Fitting a nanobody to a DUF4174 protein

A phenylalanine sits on a helix of the target, a DUF4174 domain-containing protein from Hyphomicrobiales, with two isoleucines a turn away and charged residues nearby. This is the surface our nanobody faces. All structures and substitution effects here are computed, not measured.

The target sequence: MFQKYKWEKRLLISYFHNDEFYPIIIEEINRYFMQKSQETEERQLKHIAITRDDFDKNLIPIVNKDTFGLYLVGLDGTLKRYSKDLKLLESLLSVIDSMPMRKMGIKK

The starting nanobody: QLQLVESGGGLVQAGGSMRLSCAASGTISYSIVGWHRQAPGKQRELVAKIFLETTSYDDSVKGRFTISRDNTKNTVYLQMNSLKVEDTAVYYCAAFSPASSQPFYWGQGTQVTVSS

Predicted structure:
């Protein structure tokens, strides 16, 4: 499902319960990307929301089917950070900036 | 470690109003915060919960109770109006992540007693 993004994008994958808070969770993440559009574009960062149904149709080895939360995937396609809440948004840019590929100056 | 402290409980006559506060020792902006209550001999039950600007209520309190938050004070409130004797309980504040169905932090509780 995500191999086409390897070496193109870092991914923030959101995987949450389909309950009464699901719409506001996704809206909050999308608001973050709108408000920080320059910063996320500079870091080649893309948000992808997935649901339980995506596991029925696809192989998603980077995301545990039974573990909801946020998954941060690096350019190399490996999991760099998992969080069970949205607090990762507060440190997201600094976490990415600590990655070797980011430090190697892909952005001047 | 996040700590939650409830306050505002006490004795009130039926038909009255009361506001409970849940003060957190740290940021709760991305936590679901819920009020639960436990009446004598009953199981603890969810009353209301809030995440960001979205609220959810048990049917027994809809229209009478309002949950709200002040992120600058890391505090969540429960405004209880039109109180009934059956609202008598220990009220607990709880925090949990949107990725979990179970709370991971509980307050110590505050007693609310509604007299007829």
């Amino acid at each position: 499902m995500f191999q086409k993004y390897k070496w193109e994008k870092r991914l923030l994958i959101s995987y949450f319960h389909n309950d009464e808070f699901y719409p506001i969770i996704i809206e909050e993440i999308n608001r973050y990307f709108m408000q920080k559009s320059q910063e996320t574009e500079e870091r080649q960062l893309k948000h992808i929301a997935i649901t339980r149904d995506d596991f029925d149709k696809n192989l998603i080895p980077i995301v545990n089917k039974d573990t909801f939360g946020l998954y941060l995937v690096g350019l190399d396609g490996t999991l760099k950070r998992y969080s069970k809440d949205l607090k990762l948004l507060e440190s997201l840019l600094s976490v990415i900036d600590s990655m070797p590929m980011r430090k190697m100056g892909i952005k001047k | 470690q996040l700590q939650l402290v409830e306050s505002g409980g006490g004795l009130v006559q039926a038909g009255g109003s009361m506001r409970l506060s849940c003060a957190a020792s740290g940021t709760i902006s991305y936590s679901i915060v819920g009020w639960h209550r436990q009446a004598p001999g009953k199981q603890r039950e969810l009353v209301a919960k809030i995440f960001l600007e979205t609220t959810s209520y048990d049917d027994s309190v809809k229209g009478r109770f309002t949950i709200s938050r002040d992120n600058t004070k890391n505090t969540v409130y429960l405004q209880m109006n039109s109180l009934k004797v059956e609202d008598t309980a220990v009220y607990y504040c709880a925090a949990f992540s949107p990725a979990s169905s179970q709370p991971f932090y509980w307050g110590q509780g505050t007693q609310v007693t509604v007299s007829s």

Numbering runs sequentially along each chain, not by an antibody scheme. At the start, the binder's CDR2 loop covers that phenylalanine, Phe21, along with target Ile24 and Ile25. CDR1 reaches target Leu86 and Lys87, while CDR3 lies against Phe16 and Lys84. Each new design is made from, and compared with, the best so far, called the working design.

The first design is Y30R/I32L/K49D/S100L. In the binder, Tyr30 hydrogen-bonds to target Glu28, Ile32 rests on Phe21, Lys49 forms a salt bridge with Glu20, and Ser100 grazes His17. With these substitutions, the complex is predicted to form far less readily. No reliable pose emerges. Putting an acid beside target Glu20 could cause repulsion, though any of the four changes may contribute.

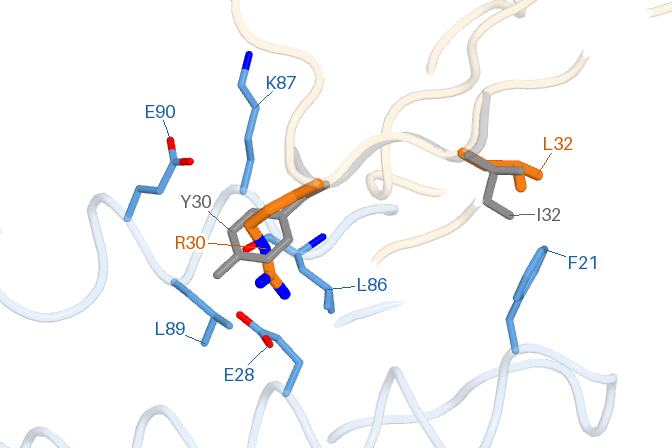
Y30R and I32L laid onto the earlier pose, with old side chains gray, new ones orange, and target residues, including Phe21 and Glu28, blue. In every panel, a dashed line is a polar contact in that particular model; the text counts only contacts that most of the models share.

S97L changes a CDR3 serine that lies against target Lys84. Once it is introduced, binding is expected to improve, and this becomes the working design. Leu97 keeps that contact and adds target Asp85, probably because the larger side chain covers more surface. Even charged residues have carbon atoms for a leucine to lean on.

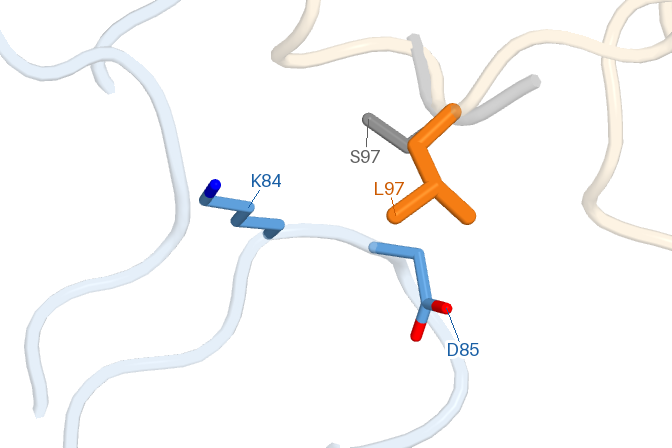
S97L beside target Lys84 and Asp85.

Y30A/F51W/E53D/S56G alters CDR1 and CDR2. Binder Tyr30 touches target Glu28, Leu86 and Lys87, Phe51 covers Phe21, Ile24 and Ile25, Glu53 meets Ile24, and Ser56 hydrogen-bonds to Glu20. The set is predicted to be highly detrimental to binding. The binder cannot be placed with confidence. Two hydrogen-bonding side chains are gone, and tryptophan may be too bulky against the helix.

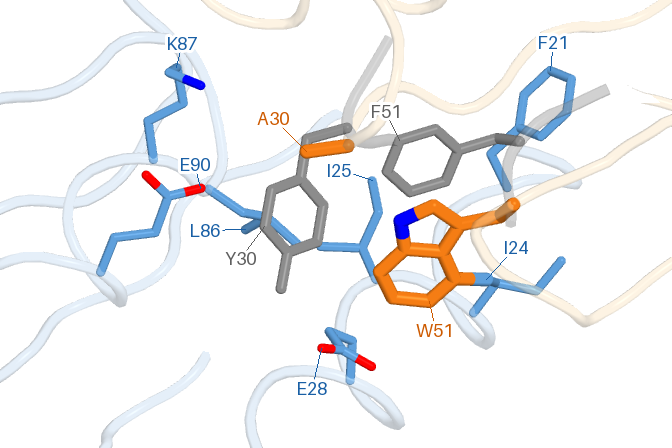
F51W and Y30A with target Phe21, Ile24, Ile25 and Glu28.

Y30L/F51W/E53Y/T55M changes the same binder Tyr30, Phe51 and Glu53, plus Thr55, which only brushes target Phe21. Against the working design, it is predicted to make a much poorer binder. Again there is no trustworthy pose. The shared tryptophan is a suspect, but both designs also replace Tyr30 and Glu53.

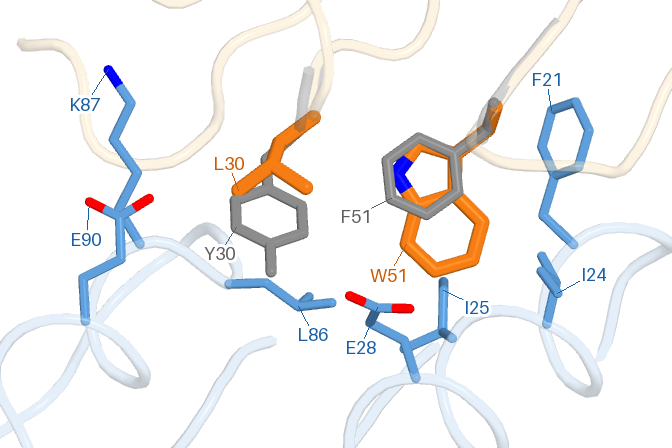
Y30L and F51W laid onto the earlier pose, near target Phe21, Ile25 and Leu86.

Next is F51L/F96K/A99S/S100D. Binder Phe51 sits on the helix's hydrophobic patch, and Ala99 touches target Phe16, Phe68 and Lys84, while binder Phe96 and Ser100 have no steady partner. Predicted affinity improves, and all four substitutions are carried forward.

The pose shifts. Leu51 now meets target Ile24, Ile25 and Leu86, Lys96 lies on Phe21, Ser99 hydrogen-bonds to the Lys84 backbone, and Asp100 grazes His17. Binder Tyr30 trades its hydrogen bond to Glu28 for one to Glu90, and Lys49 loses its salt bridge. The smaller leucine may let the binder settle differently, with the lysine's long carbon chain covering the aromatic ring, but no substitution is tested alone.

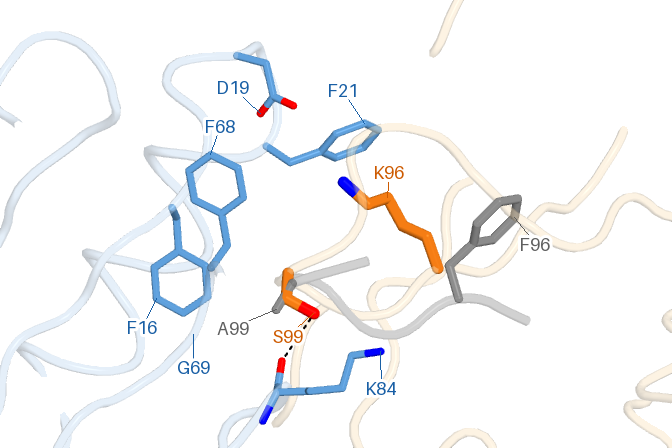
A99S and F96K with target Phe16, Phe21, Phe68 and Lys84.

In Y30K/K96A/P98D/S99F, the binder gives up Tyr30 by target Glu90, Lys96 on Phe21, Ser99 by Lys84, and Pro98, which nestles against Phe16, Ile25 and Asp85. The complex is expected to form far less readily. Lys30 and Asp98 make salt bridges to target Glu90 and Lys84, Phe99 takes over the proline's partners, and Ala96 loses Phe21. Exposed salt bridges compete with water and may not repay the disturbed CDR3 packing.

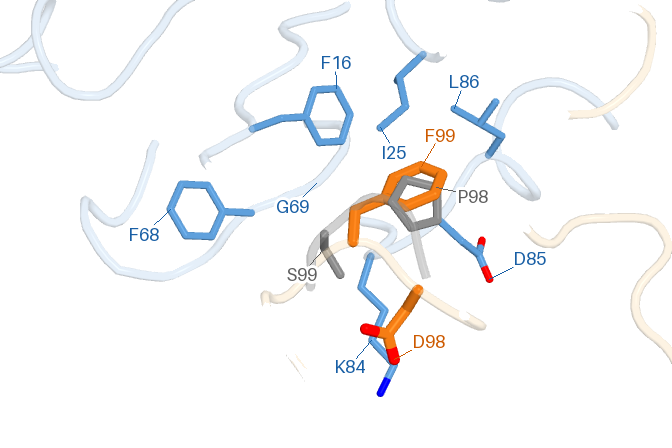
S99F and P98D with target Phe16, Ile25 and Lys84.

K49R/E53W/T54K/T55F stays within CDR2. Binder Lys49 touches target Phe21 and Ile24, Glu53 meets Arg31, Thr54 hydrogen-bonds to Glu28 and Arg31, and Thr55 skims Ile24. With these introduced, modelled binding weakens sharply. No dependable pose results. A lysine probably cannot reproduce the threonine's short-range bonds, and it brings positive charge toward target Arg31.

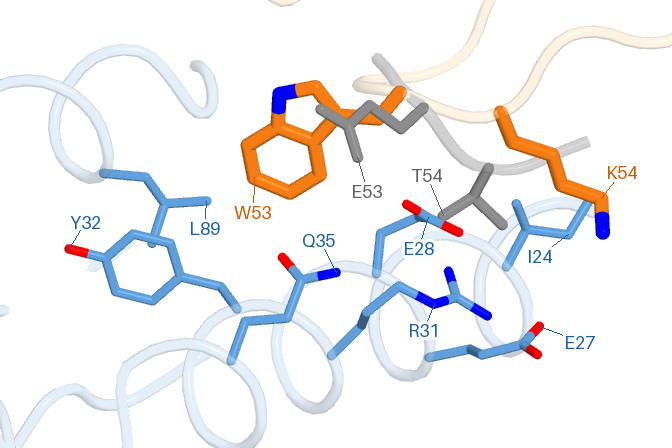
T54K and E53W with target Glu27, Glu28 and Arg31.

L52R/L97S/P98L/D100G replaces binder Leu52, against target Glu28 and Leu86, and Pro98, against Phe16 and Ile25. Binder Leu97 and Asp100 make only glancing contact in this pose. The combination is predicted to be neutral for binding, and is not kept. Arg52 gains salt bridges to target Glu28 and Glu90, Leu98 preserves the hydrophobic contacts, and Ser97 and Gly100 have no steady partner. Gains and losses may cancel.

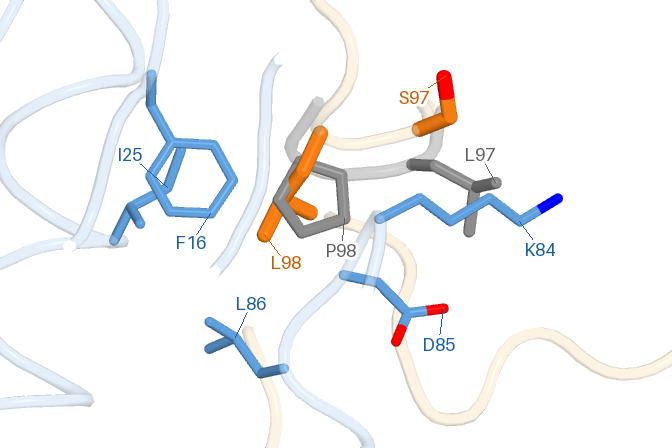
P98L and L97S with target Phe16, Ile25 and Asp85.

Y30A/K49T/T54N/P98I changes four engaged binder residues: Tyr30 along target Asp85 to Lys87, Lys49 on Phe21, Thr54 bonded to Glu28 and Arg31, and Pro98 on Phe16. The prediction is a far poorer binder than the working design. With no credible pose, the cause is uncertain, though shortening residues 30 and 49 plausibly removes useful packing.

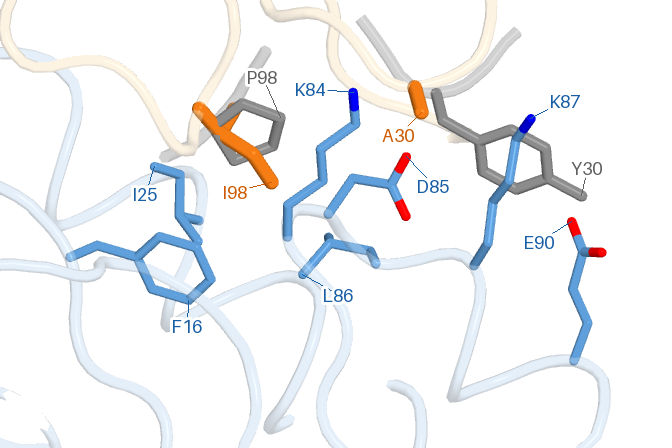
P98I and Y30A with target Phe16, Ile25, Lys87 and Glu90.

K49R/L97W/P98N/S99G revisits binder Lys49 and Pro98, along with Leu97, which brushes target Asp85, and Ser99, which touches Phe68 and Lys84. Computed affinity falls steeply. Arg49 gains a salt bridge to target Glu20, but Trp97 finds no steady partner, Asn98 keeps only Phe16, and Gly99 hardly reaches the target. The loosened CDR3 tip is the likely cost.

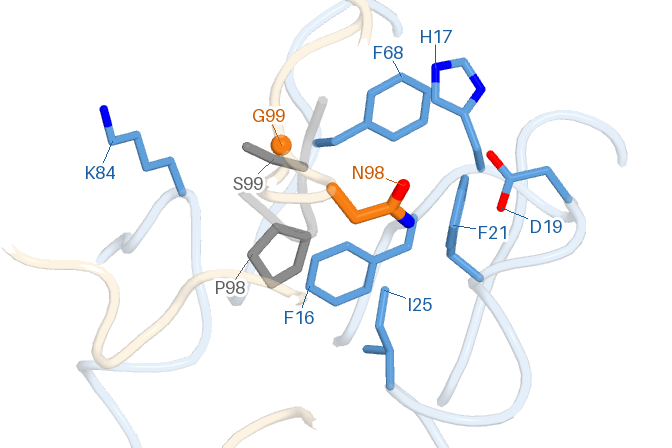
P98N and S99G with target Phe16, Ile25, Phe68 and Lys84.

Y30D/L52R/S56G/F104G replaces binder Tyr30, beside target Lys87 and Glu90, and Leu52, on Glu28 and Leu86. Binder Ser56 grazes Ile24, and Phe104 has no steady contact. The complex is predicted to form more readily, and this becomes the working design.

Asp30 forms a salt bridge with target Lys87, despite lying near the like-charged Asp85. Arg52 pairs with target Glu90 and hydrogen-bonds to the Leu86 backbone. Neither glycine adds a contact. Matching two neighboring target charges is an appealing explanation, although the glycines could act indirectly, and Arg52 earlier appeared in a neutral design.

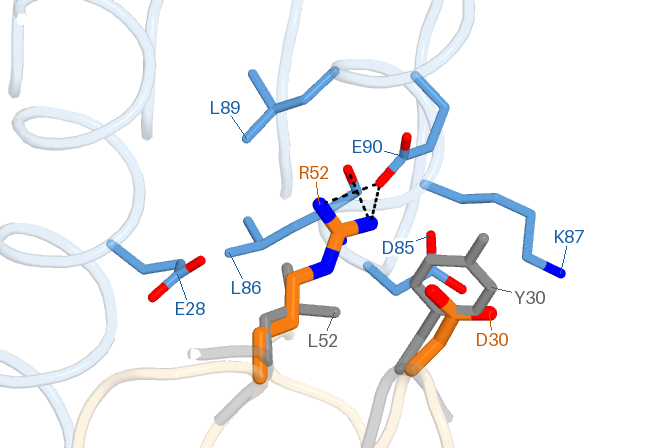
Y30D and L52R with target Glu28, Leu86, Lys87 and Glu90.

T55P changes a CDR2 threonine that only skims target Ile24. Binding is expected to stay about the same, so the threonine remains. Proline makes the same faint contact, suggesting that this position contributes little and tolerates a stiffer backbone.

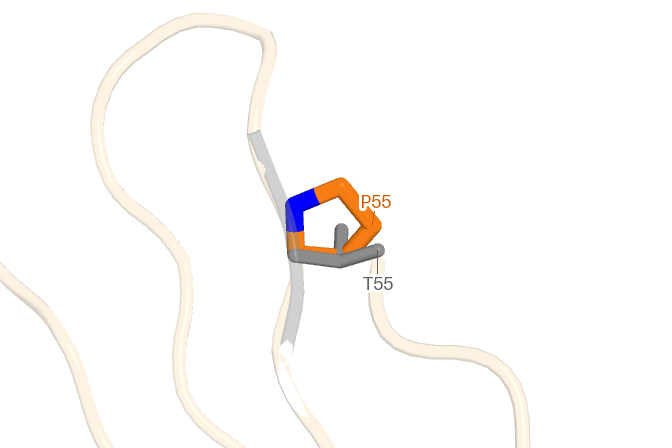
T55P, with no target residue close enough to be drawn.

D30Y/K96P/L97N/S99E replaces binder Asp30, paired with target Lys87, Lys96 on Phe21, and Leu97 and Ser99, both against Lys84. It is predicted to be severely detrimental to binding. There is no reliable pose to inspect. Three CDR3 changes, including a proline that restricts the backbone, may distort the loop.

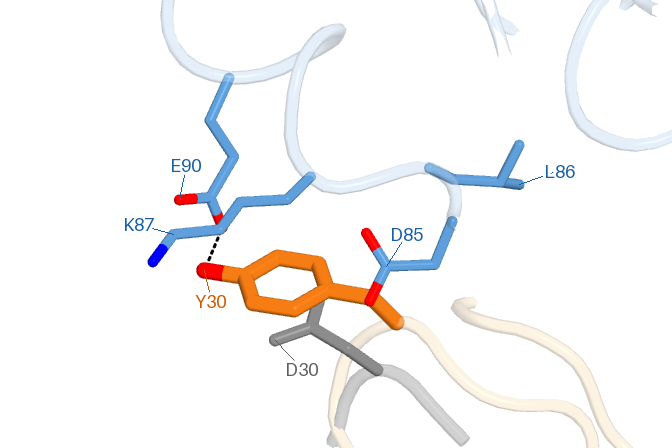
D30Y with target Asp85, Leu86, Lys87 and Glu90.

K49F/L51I/R52K/G56Q returns to CDR2. Binder Lys49 and Arg52 hydrogen-bond to the backbones of target Glu20 and Leu86, Leu51 touches Ile24, Ile25 and Leu86, and Gly56 brushes Ile24. Compared with the working design, the modelled result is a much poorer binder. Both backbone bonds vanish, Ile51 misses Ile25, and Gln56 makes only light contact. Lys52 still pairs with target Glu90, so shape and hydrogen bonding probably matter as well as charge.

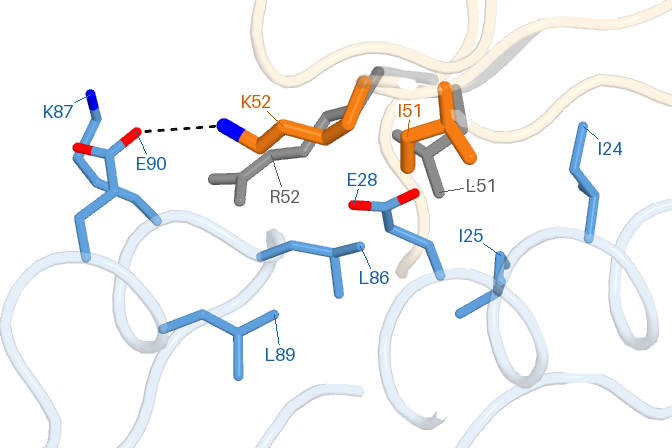
R52K and L51I with target Ile24, Ile25, Leu86 and Glu90.

S99E alters a binder serine that touches target Phe68 and hydrogen-bonds to the Lys84 backbone through both its side chain and its own backbone. Predicted affinity weakens. Glu99 still touches Lys84 but forms no salt bridge, and it loses those bonds and the Phe68 contact. The spot seems to suit a small residue, as both alanine and serine are.

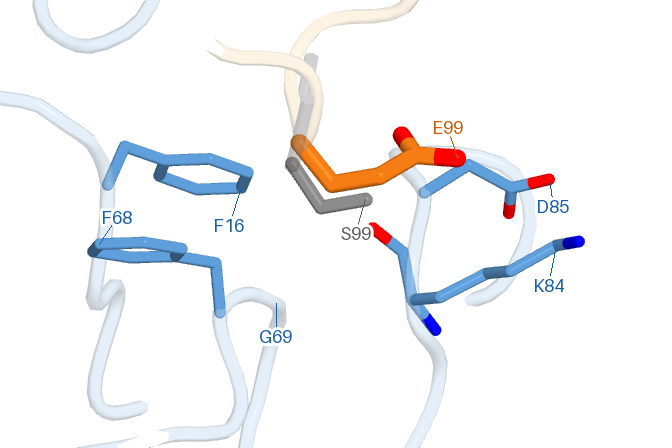
S99E with target Phe16, Phe68 and Lys84.

D30N removes the charge from the binder aspartate that pairs with target Lys87 and sits near Asp85. The complex is predicted to form about as readily, and Asp30 stays. Asn30 touches both residues and hydrogen-bonds to target Glu90, while binder Arg52 gains a salt bridge to Glu28. The Lys87 salt bridge thus looks dispensable, perhaps because new bonds and reduced repulsion compensate.

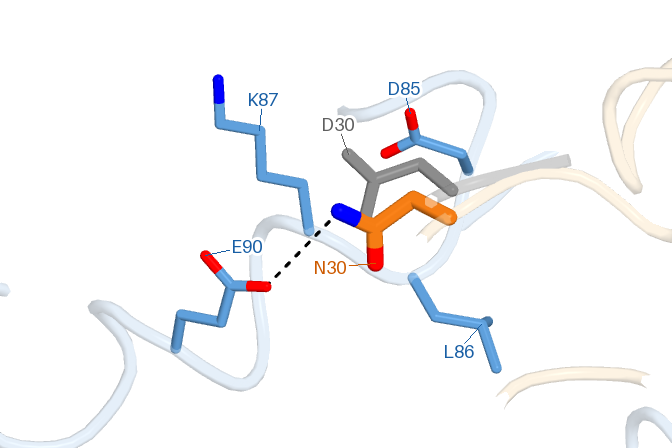
D30N with target Asp85, Lys87 and Glu90.

D30Y/K96P/S99A/D100S changes binder Asp30 at target Lys87, Lys96 at Phe21, Ser99 at Lys84, and Asp100, which grazes His17. With these introduced, binding is expected to weaken greatly. Tyr30 packs broadly and Pro96 still touches Phe21, but Ala99 lacks the serine's hydrogen bonds. Binder Leu97 and Pro98 also lose target Lys84 and Ile25, respectively, which suggests a poorly seated CDR3.

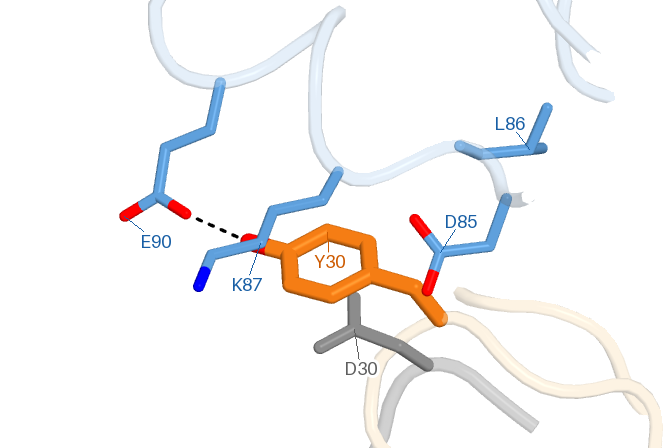
D30Y beside target Asp85, Leu86, Lys87 and Glu90.

D30Y/R52L/K96L/D100E replaces the binder's partners for target Lys87 and Glu90, along with Lys96 on Phe21 and Asp100 near His17. It is predicted to leave a poorer binder than the working design. Tyr30 touches target Leu86 and Lys87, Leu52 keeps only Glu28, and Leu96 has no steady contact. A new salt bridge from Glu100 to target Lys84 apparently cannot cover the losses.

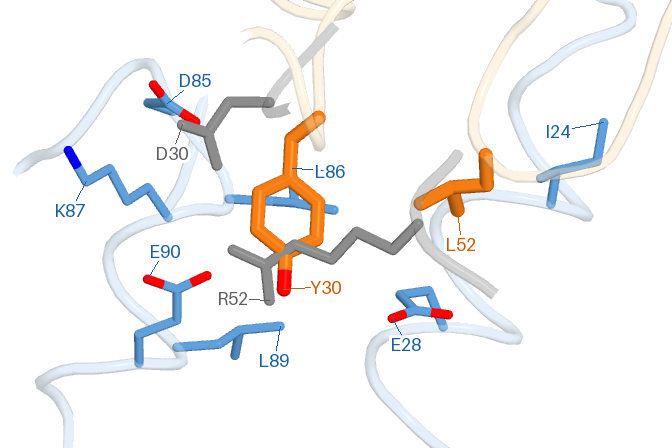
D30Y and R52L with target Glu28, Leu86, Lys87 and Glu90.

D30Y/K96P/L97I/D100E again changes binder Asp30 at target Lys87, Lys96 at Phe21 and Asp100 near His17, now with Leu97 at Lys84. Computed affinity drops sharply. Tyr30 and Pro96 stay in contact, but Ile97 and Glu100 only brush the target, and binder Arg52 lets go of Leu86. Every design with K96P fares badly, yet each also carries D30Y, so their effects cannot be separated.

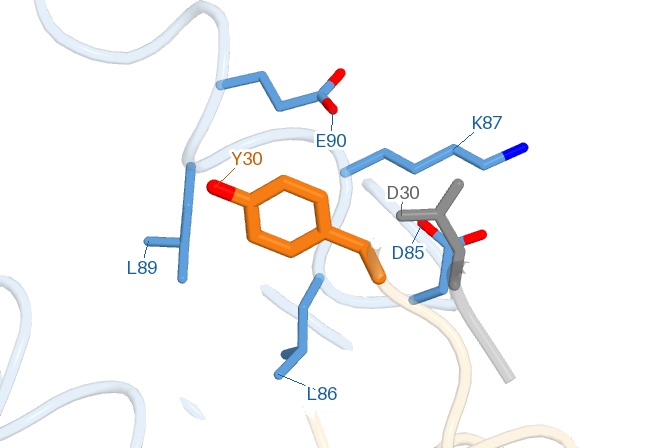
D30Y with target Asp85, Lys87, Leu89 and Glu90.

The best design overall carries Y30D/F51L/L52R/S56G/F96K/S97L/A99S/S100D/F104G. It is predicted to bind far better than the starting nanobody, and its interface is modelled with confidence.

Its sequence: QLQLVESGGGLVQAGGSMRLSCAASGTISDSIVGWHRQAPGKQRELVAKILRETTGYDDSVKGRFTISRDNTKNTVYLQMNSLKVEDTAVYYCAAKLPSDSQPGYWGQGTQVTVSS

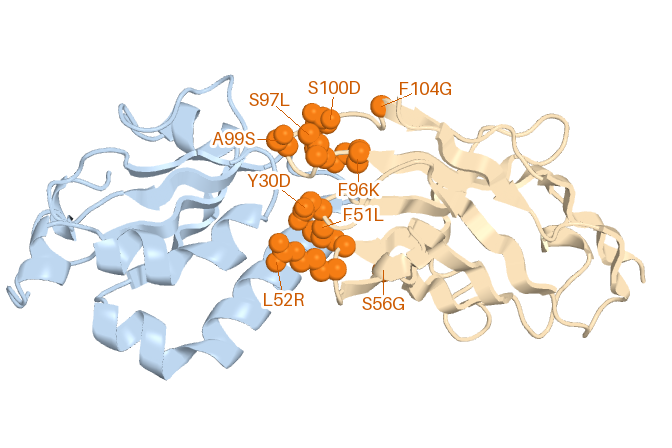
The whole final complex, with the target pale blue, the binder pale orange, and side chains that differ from the start as orange spheres.

The predictions favor a binder that covers the target's hydrophobic center with moderately sized side chains. Binder Ile32, Leu51 and Pro98 share target Phe16, Phe21, Ile24, Ile25 and Leu86 between them, while framework Leu46 and the long chains of Lys49 and Lys96 gather around Phe21. Every design that replaces either lysine loses ground, though always with other substitutions present. Leucine at binder position 97, against target Lys84, is the one gain shown in isolation.

Around that center, they favor well-placed polar groups on the binder: Arg52 for target Glu90 and the Leu86 backbone, Glu53 for Arg31, Thr54 for Glu28 and Arg31, and a small Ser99 for the Lys84 backbone. Position 30 accepts aspartate or asparagine, and position 55 threonine or proline.

The clearest thing to avoid is glutamate at 99. Tryptophan at 51, proline at 96, and aspartate, asparagine or isoleucine at 98 are also suspect, on the evidence of combined substitutions. In these predictions, an extra salt bridge is a poor trade for close packing and hydrogen bonds to the target's backbone.